Design review of a minibinder against a cupin type-2 domain-containing protein

This site on the cupin type-2 domain-containing protein posed a problem of polar recognition. Much of it is loop, with acidic and basic side chains close together, and such groups give up favorable contacts with water when a binder covers them. The structures and binding effects described here were computed, not measured.

Target sequence: MKKVHENDLEWRNGDSGVKYLMRGPSIDWGLILLKPGEMMGAKAHGHNIIDETFYFMEGDGVMIIDDKEYPAPQGSVFLCEPKEMHNIRNGSDKDLKIVFIKGDYQPDDKI

Starting binder, 74 residues: MLERLIEMFDAIKEFEDGDGLLDLLSPLTAAERKRVLDALPGRVRSPAQRKVYRIMQKFRRNAVEREARRAAQQ

A model of the two together, with the target as the first chain:
Amino acid sequence: MKKVHENDLEWRNGDSGVKYLMRGPSIDWGLILLKPGEMMGAKAHGHNIIDETFYFMEGDGVMIIDDKEYPAPQGSVFLCEPKEMHNIRNGSDKDLKIVFIKGDYQPDDKI
Amino acid sequence: MLERLIEMFDAIKEFEDGDGLLDLLSPLTAAERKRVLDALPGRVRSPAQRKVYRIMQKFRRNAVEREARRAAQQ
């Protein structure tokens, strides 16, 4: 068993950006914190093989997939399939907190 | 681990090249972060490396503060 508390881990950019919470054998996941006006990255990102899910847990943002913008109010969930290029913008005046999840489910692994 | 982290730091050309290094430091103790930081003076050559280095220093201060707070609560 592994246990962490999110406050014991670091935001990549010091006080914002990506924070990996758990790097498992099947799933890597964590948080993204964007201050007002921040972008997730300077340019869009993508993956050749895995999907990535984004859950907009607190605040309101804009999901960008293949250069198209989608409103992402609190509670929104997006699945970015392999090779779809993604970015995120916080165009609001409040902090935006997102859960990201990378990886594959193994349905035949149940004991 | 120390040698790999130093190699990752030396390879930074753009700020984003430091992402993996910063993510690997996140779960480390204050002492472990200090060992990495102590190996870097004289290797900080570019603006990108300087920006990553400043964040690594913040990470060490954060870890020192957290460990001191936990010790005080026991």

In the starting model, binder helix 2 set D19, L22 and D23 against target R12, and S26 against target E10, which also paired with R33 from binder helix 3. Along helix 4, binder I55, K58, F59, N62, R66 and R70 followed the target from G14 back to D8. This sequence was the first lead, and each design was made from the lead of the time.

The modeled complex suggested that I55->M/R66->K greatly loosened binding. Binder I55 had rested against target N13, while R66 had hydrogen-bonded to the backbone of target D8 and paired with target E10. The variant had no reliable placement on the target. Lysine keeps the charge but may not span both partners as arginine's broad guanidinium group can, although the methionine could also have been responsible.

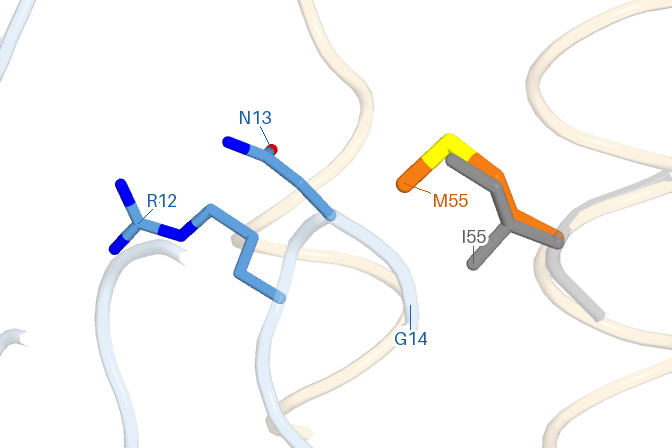
I55->M overlaid on the earlier pose near target R12, N13 and G14, with the old side chain gray, the new one orange and target residues blue. In every panel, a dashed line is a polar contact in that particular model; a bond that most other predictions lack is treated as absent in the text.

The model suggested that S26->E/R66->H left affinity far lower than before. Binder S26 had hydrogen-bonded to the backbone of target E10, so glutamate there would bring a larger, negative group up to an acid. Histidine is shorter than the arginine it replaced and mostly neutral. Either could explain why no convincing complex emerged.

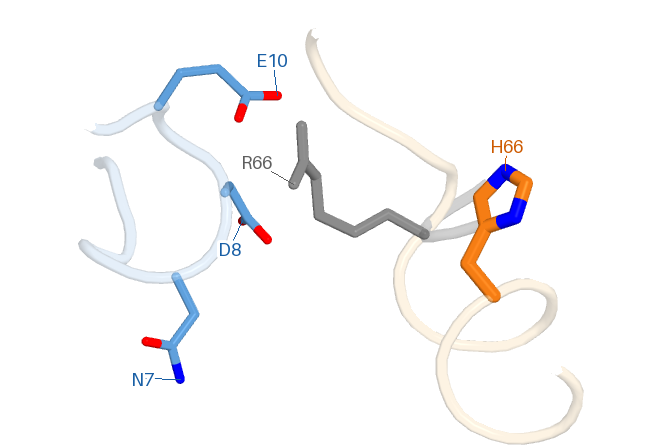
R66->H overlaid on the earlier pose, with target N7, D8 and E10.

The L22->D/D23->E variant was predicted to lose much of its affinity. Binder L22 had lain against target R12, and binder D23 had formed a salt bridge to that arginine while touching target Y20. The new binding geometry was uncertain. Extra negative charge near an arginine apparently could not make up for removing the leucine's nonpolar surface and lengthening the existing acid.

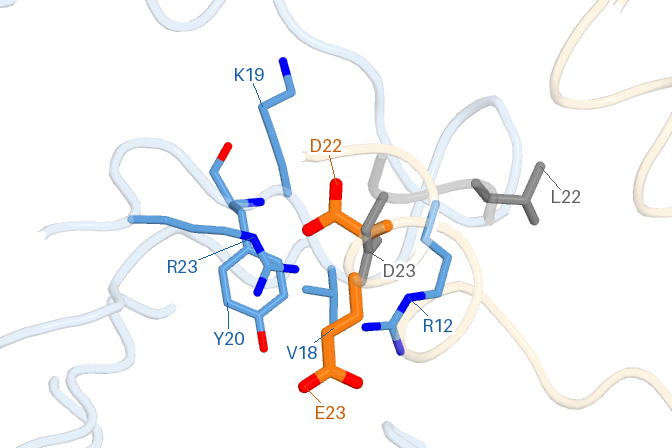
L22->D/D23->E superimposed on the earlier pose near target R12, Y20 and R23.

The computed affinity of K58->S/F59->I trailed that of the current lead by a wide margin. Binder K58 had touched target G14, and the ring of binder F59 had covered target E10, W11 and R12. The variant found no dependable pose, perhaps because a branched isoleucine cannot cover a loop as a flat ring does, though the serine's share was unresolved.

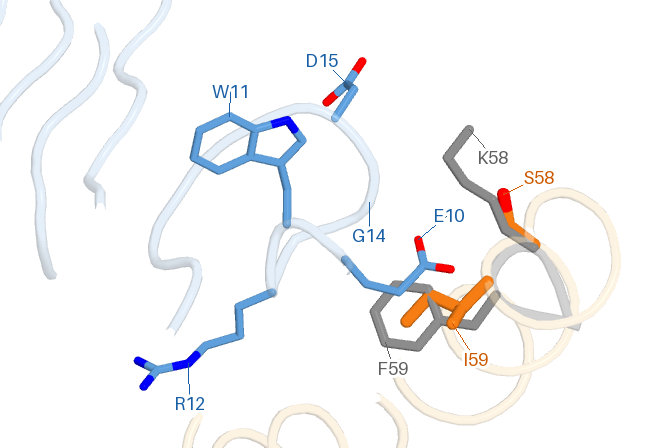
K58->S/F59->I overlaid on the earlier pose, with target E10, W11, R12 and G14.

Modeling indicated that K58->Y/R70->K weakened binding severely. The tyrosine put a bulky, neutral ring beside target G14, and the lysine shortened the side chain that had formed a salt bridge with target D8. The complex was too uncertain to show which mattered more.

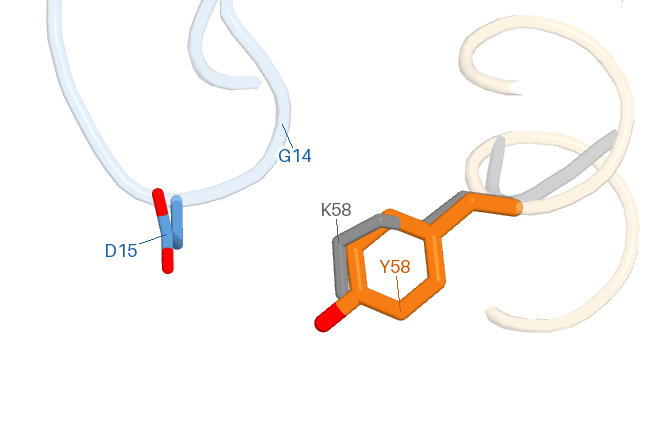
K58->Y placed on the earlier pose beside target G14 and D15.

According to the model, D19->E/R70->V left affinity higher than before. Binder E19 kept the packing and salt bridge that aspartate had made with target R12, whereas V70 gave up the bridge to target D8 and made no lasting contact. These contacts did not explain the gain, though glutamate's extra reach may have allowed a more relaxed pairing. Both mutations were carried forward in the new lead.

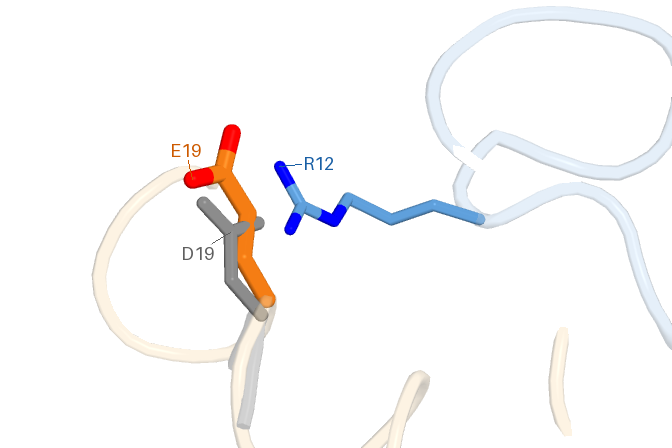
D19->E beside target R12.

The E19->Y/K58->E variant was expected to lose a great deal of affinity against this lead. It removed an acid that had paired with target R12 and reversed the binder's charge next to target G14, close to the acidic target D15. Both changes looked electrostatically unfavorable, but there was no trustworthy pose to confirm that reading.

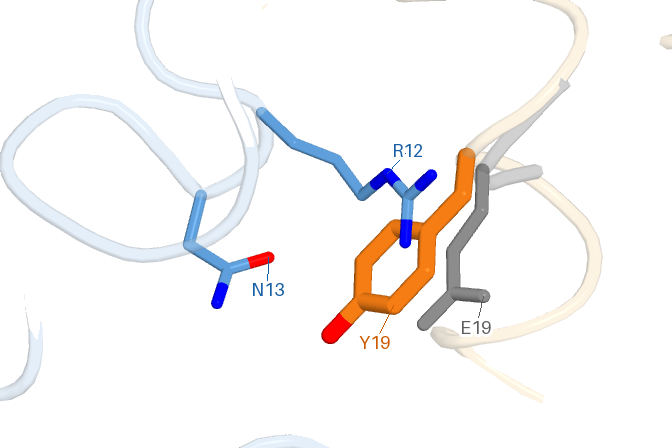
E19->Y overlaid on the earlier pose near target R12 and N13.

The affinity predicted for E19->L/R69->M fell far short of the current lead's. In that lead, binder E19 paired with target R12, and R69 on binder helix 4 paired with target D8. Leucine and methionine offer nonpolar surface but cannot form salt bridges, which may be why the variant could not be placed with confidence.

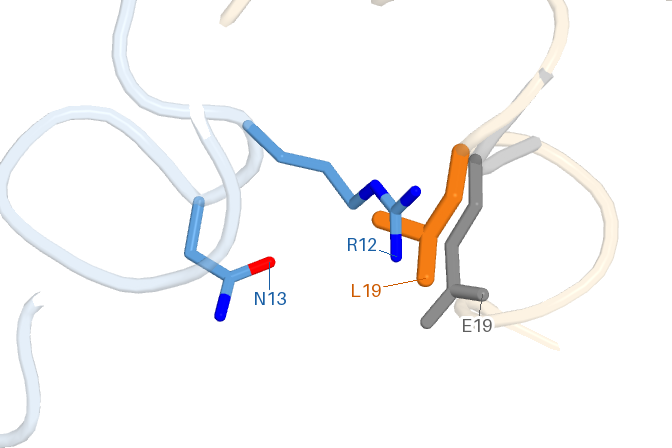
E19->L superimposed on the earlier pose, with target R12 and N13.

The modeled complex pointed to much looser binding for E16->N/K58->M. Binder E16, on helix 2, had only grazed target A42, and K58 had leaned on target G14. Such modest contacts did not readily explain the loss of a defined pose, although the lysine's charge may have helped at a distance.

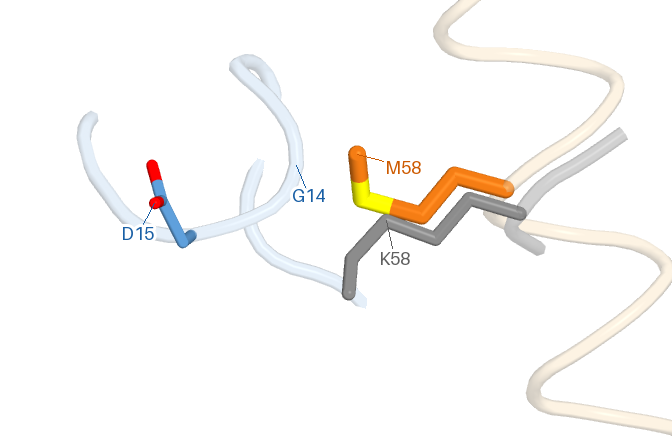
K58->M beside target G14 and D15.

The model put the affinity of S26->A/R33->K far below that of the current lead. Both original residues had held target E10, the serine through a hydrogen bond to its backbone and the arginine through packing and a salt bridge. Alanine lacks the hydroxyl, and lysine has less reach and hydrogen-bonding capacity. No clear binding mode remained, suggesting that at least one of these seemingly mild changes disturbed a precise fit.

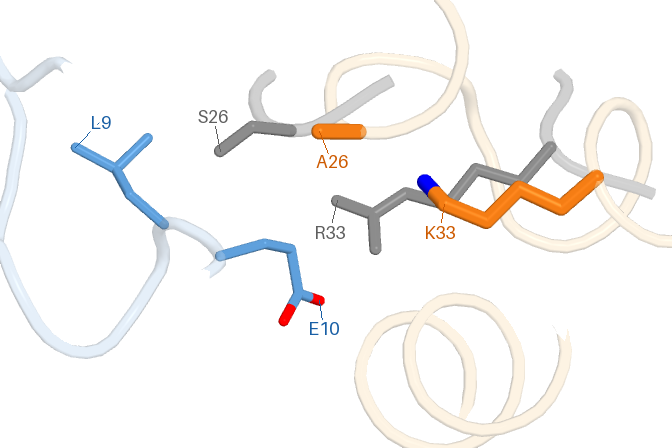
S26->A/R33->K beside target L9 and E10.

The K58->R/F59->T variant was predicted to suffer a large loss of affinity. Arginine preserved the positive charge near target G14, but threonine offered little of the surface that binder F59 had spread over target E10, W11 and R12. The missing ring was a plausible cause, though the pose was unreliable and neither mutation was tested alone.

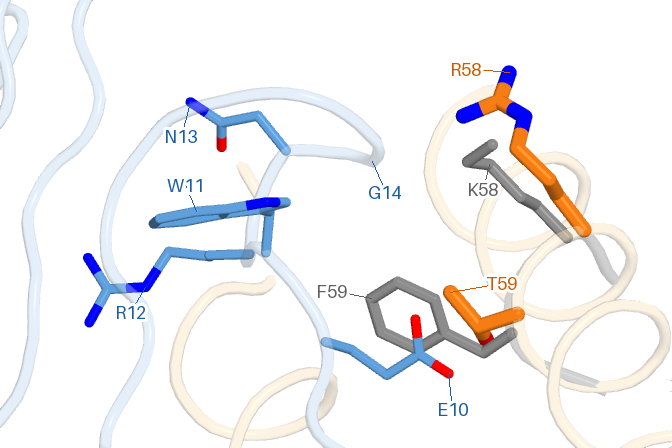
K58->R/F59->T overlaid on the earlier pose along target E10 to G14.

The modeled affinity of R66->Y/R69->M lagged far behind the current lead's. Both binder arginines had engaged target D8, R66 through packing and a backbone hydrogen bond and R69 through a salt bridge. The variant had no settled position, probably because neutral replacements left this acidic end of the site poorly matched.

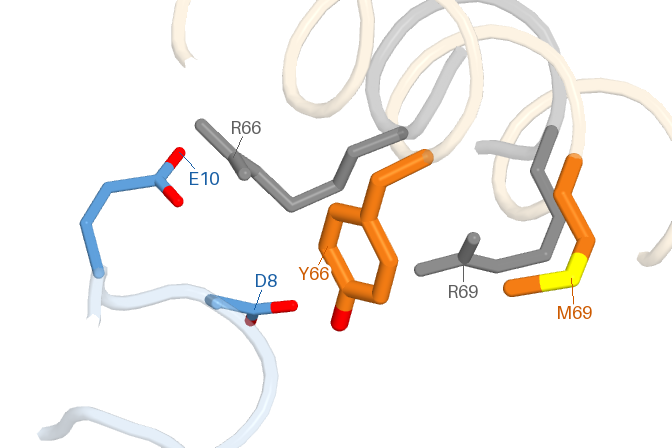
R66->Y/R69->M placed on the earlier pose near target D8 and E10.

Modeling suggested that F59->K/N62->R loosened binding sharply. Binder F59 had lain across the target loop, and N62 had touched and hydrogen-bonded to target E10. No credible complex was obtained. Exchanging a rigid ring for a flexible, charged chain may have removed needed packing, but this design alone could not separate the two mutations.

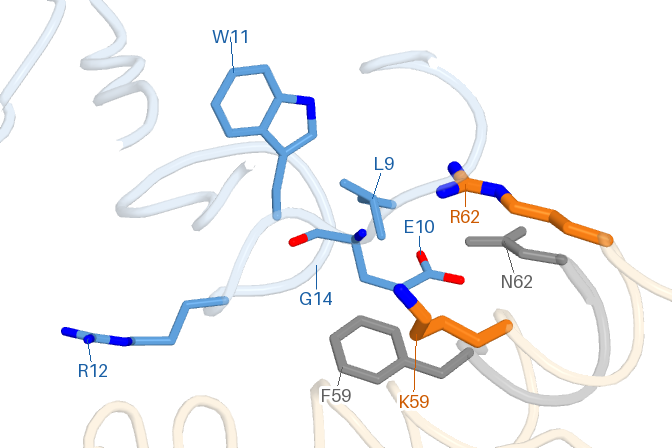
F59->K/N62->R overlaid on the earlier pose, with target E10, W11, R12 and G14.

The model indicated that E19->Y/R33->Y left affinity much lower than before. Binder Y19 still lay against target R12 but made no salt bridge, and Y33 merely brushed target E10, which the arginine had both covered and paired with. Binder P27 gained contact with target L9, while F59 lost contact with target R12. Aromatic bulk seemed a poor substitute for charge pairing here.

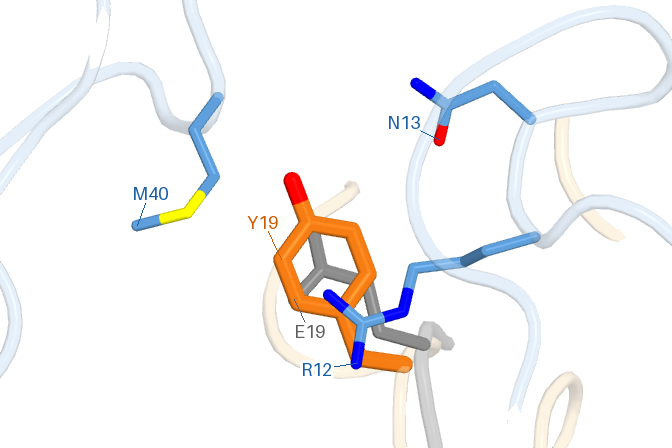
E19->Y near target R12, N13 and M40.

The K58->R/R69->S variant was expected to lose affinity. Binder R58 kept the contact with target G14 and extended it to target D15, but S69 had no persistent contact in place of the salt bridge to target D8. The lost bridge may have outweighed the added packing. The decline was smaller than with K58->R/F59->T, supporting the idea that losing the ring had hurt that design.

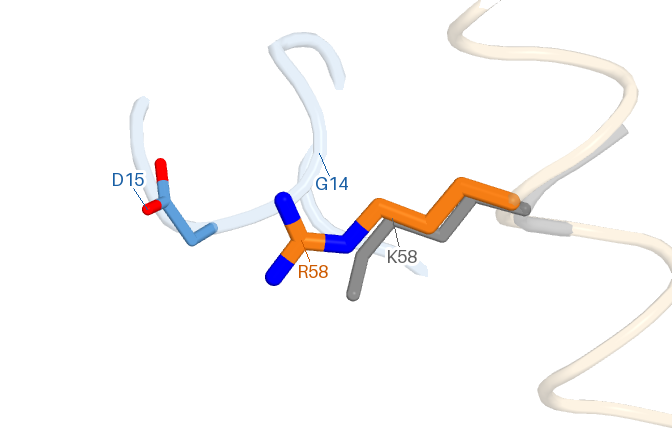
K58->R beside target G14 and D15.

The affinity computed for E16->Y/F59->N trailed the current lead's by a long way. Binder E16 had been a marginal neighbor of target A42, whereas F59 had been central to the interface. The model could not place the variant reliably. A small amide probably could not replace the ring's packing, in keeping with the other designs that removed it.

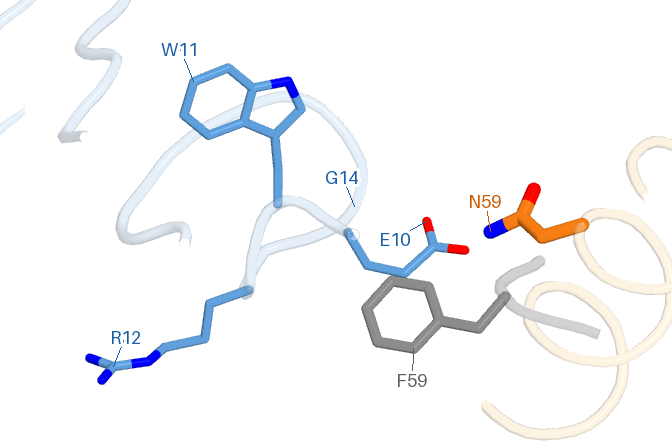
F59->N superimposed on the earlier pose near target E10, W11, R12 and G14.

The modeled complex suggested that F15->Y/N62->R tightened binding. On binder helix 2, F15 had scarcely reached target N13, but tyrosine, with its added hydroxyl, settled against that residue and hydrogen-bonded to it. Binder R62 replaced the asparagine's contact with target E10 with salt bridges to target E10 and D15 and a hydrogen bond to the backbone of target G14. Binder K58 also traded its packing against G14 for a salt bridge to target D15.

Either mutation could have supplied the gain, and both were carried forward in the new lead. Since R62 was accommodated here, the earlier loss with F59->K/N62->R more likely arose from the lysine or from that particular combination.

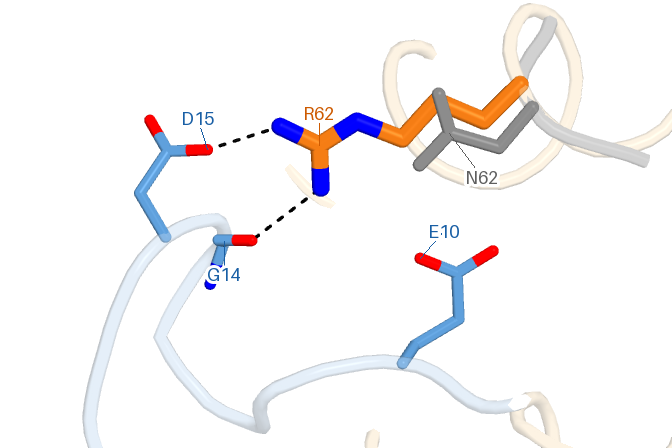
N62->R with target E10, G14 and D15.

The model suggested that S26->Y/R66->N left affinity far below that of the current lead. Tyrosine may have been too large for the space where binder S26 met the backbone of target E10. Asparagine lacked the length and charge with which binder R66 had linked target D8 and E10. The variant's binding geometry was undetermined.

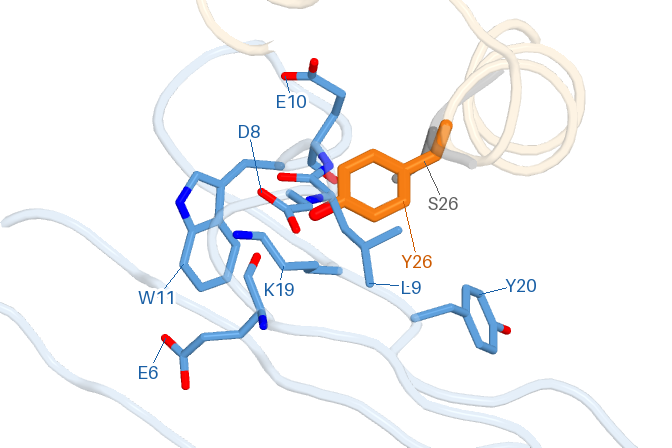
S26->Y overlaid on the earlier pose near target L9, E10, W11 and Y20.

The best design overall carried F15->Y/D19->E/N62->R/R70->V. It was predicted to bind far better than the starting sequence, and its interface was modeled with confidence.

Its sequence: MLERLIEMFDAIKEYEDGEGLLDLLSPLTAAERKRVLDALPGRVRSPAQRKVYRIMQKFRRRAVEREARVAAQQ

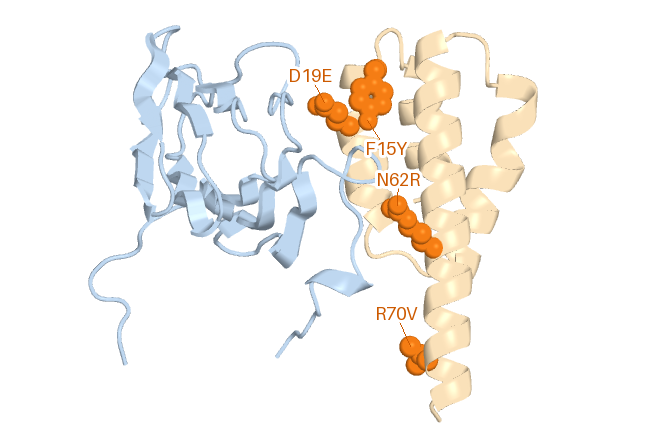
The whole final complex, with the target pale blue, the binder pale orange and the side chains that differ from the start shown as orange spheres.

The predictions favored a binder that matched the target's charges locally. Around target R12, that meant acids at binder positions 19 and 23, glutamate and aspartate respectively, with L22 supplying nonpolar packing. Facing target D8, E10 and D15, it meant long basic side chains: arginines at binder positions 33, 62 and 66, and lysine at 58. Hydrogen bonds from binder S26, R62 and R66 to the target backbone probably helped fix the alignment. Binder F59 provided a flat ring over target E10 and R12, while binder I55 and the hydrogen-bonding Y15 met target N13. Binder position 70 did not need a charge in the designs that retained R69 and carried E19.

The predictions disfavored designs that removed the ring at binder position 59, replaced the small hydroxyl side chain at 26, put an acid at 22, neutralized position 19, or exchanged R33, K58 or R66, even for another basic residue. Both designs that neutralized binder R69 also fared worse, although that residue was not among the best design's contacts. Because every mutation was tested with a partner, these preferences remained inferences, best supported where different substitutions pointed the same way, as at binder F59 and R66.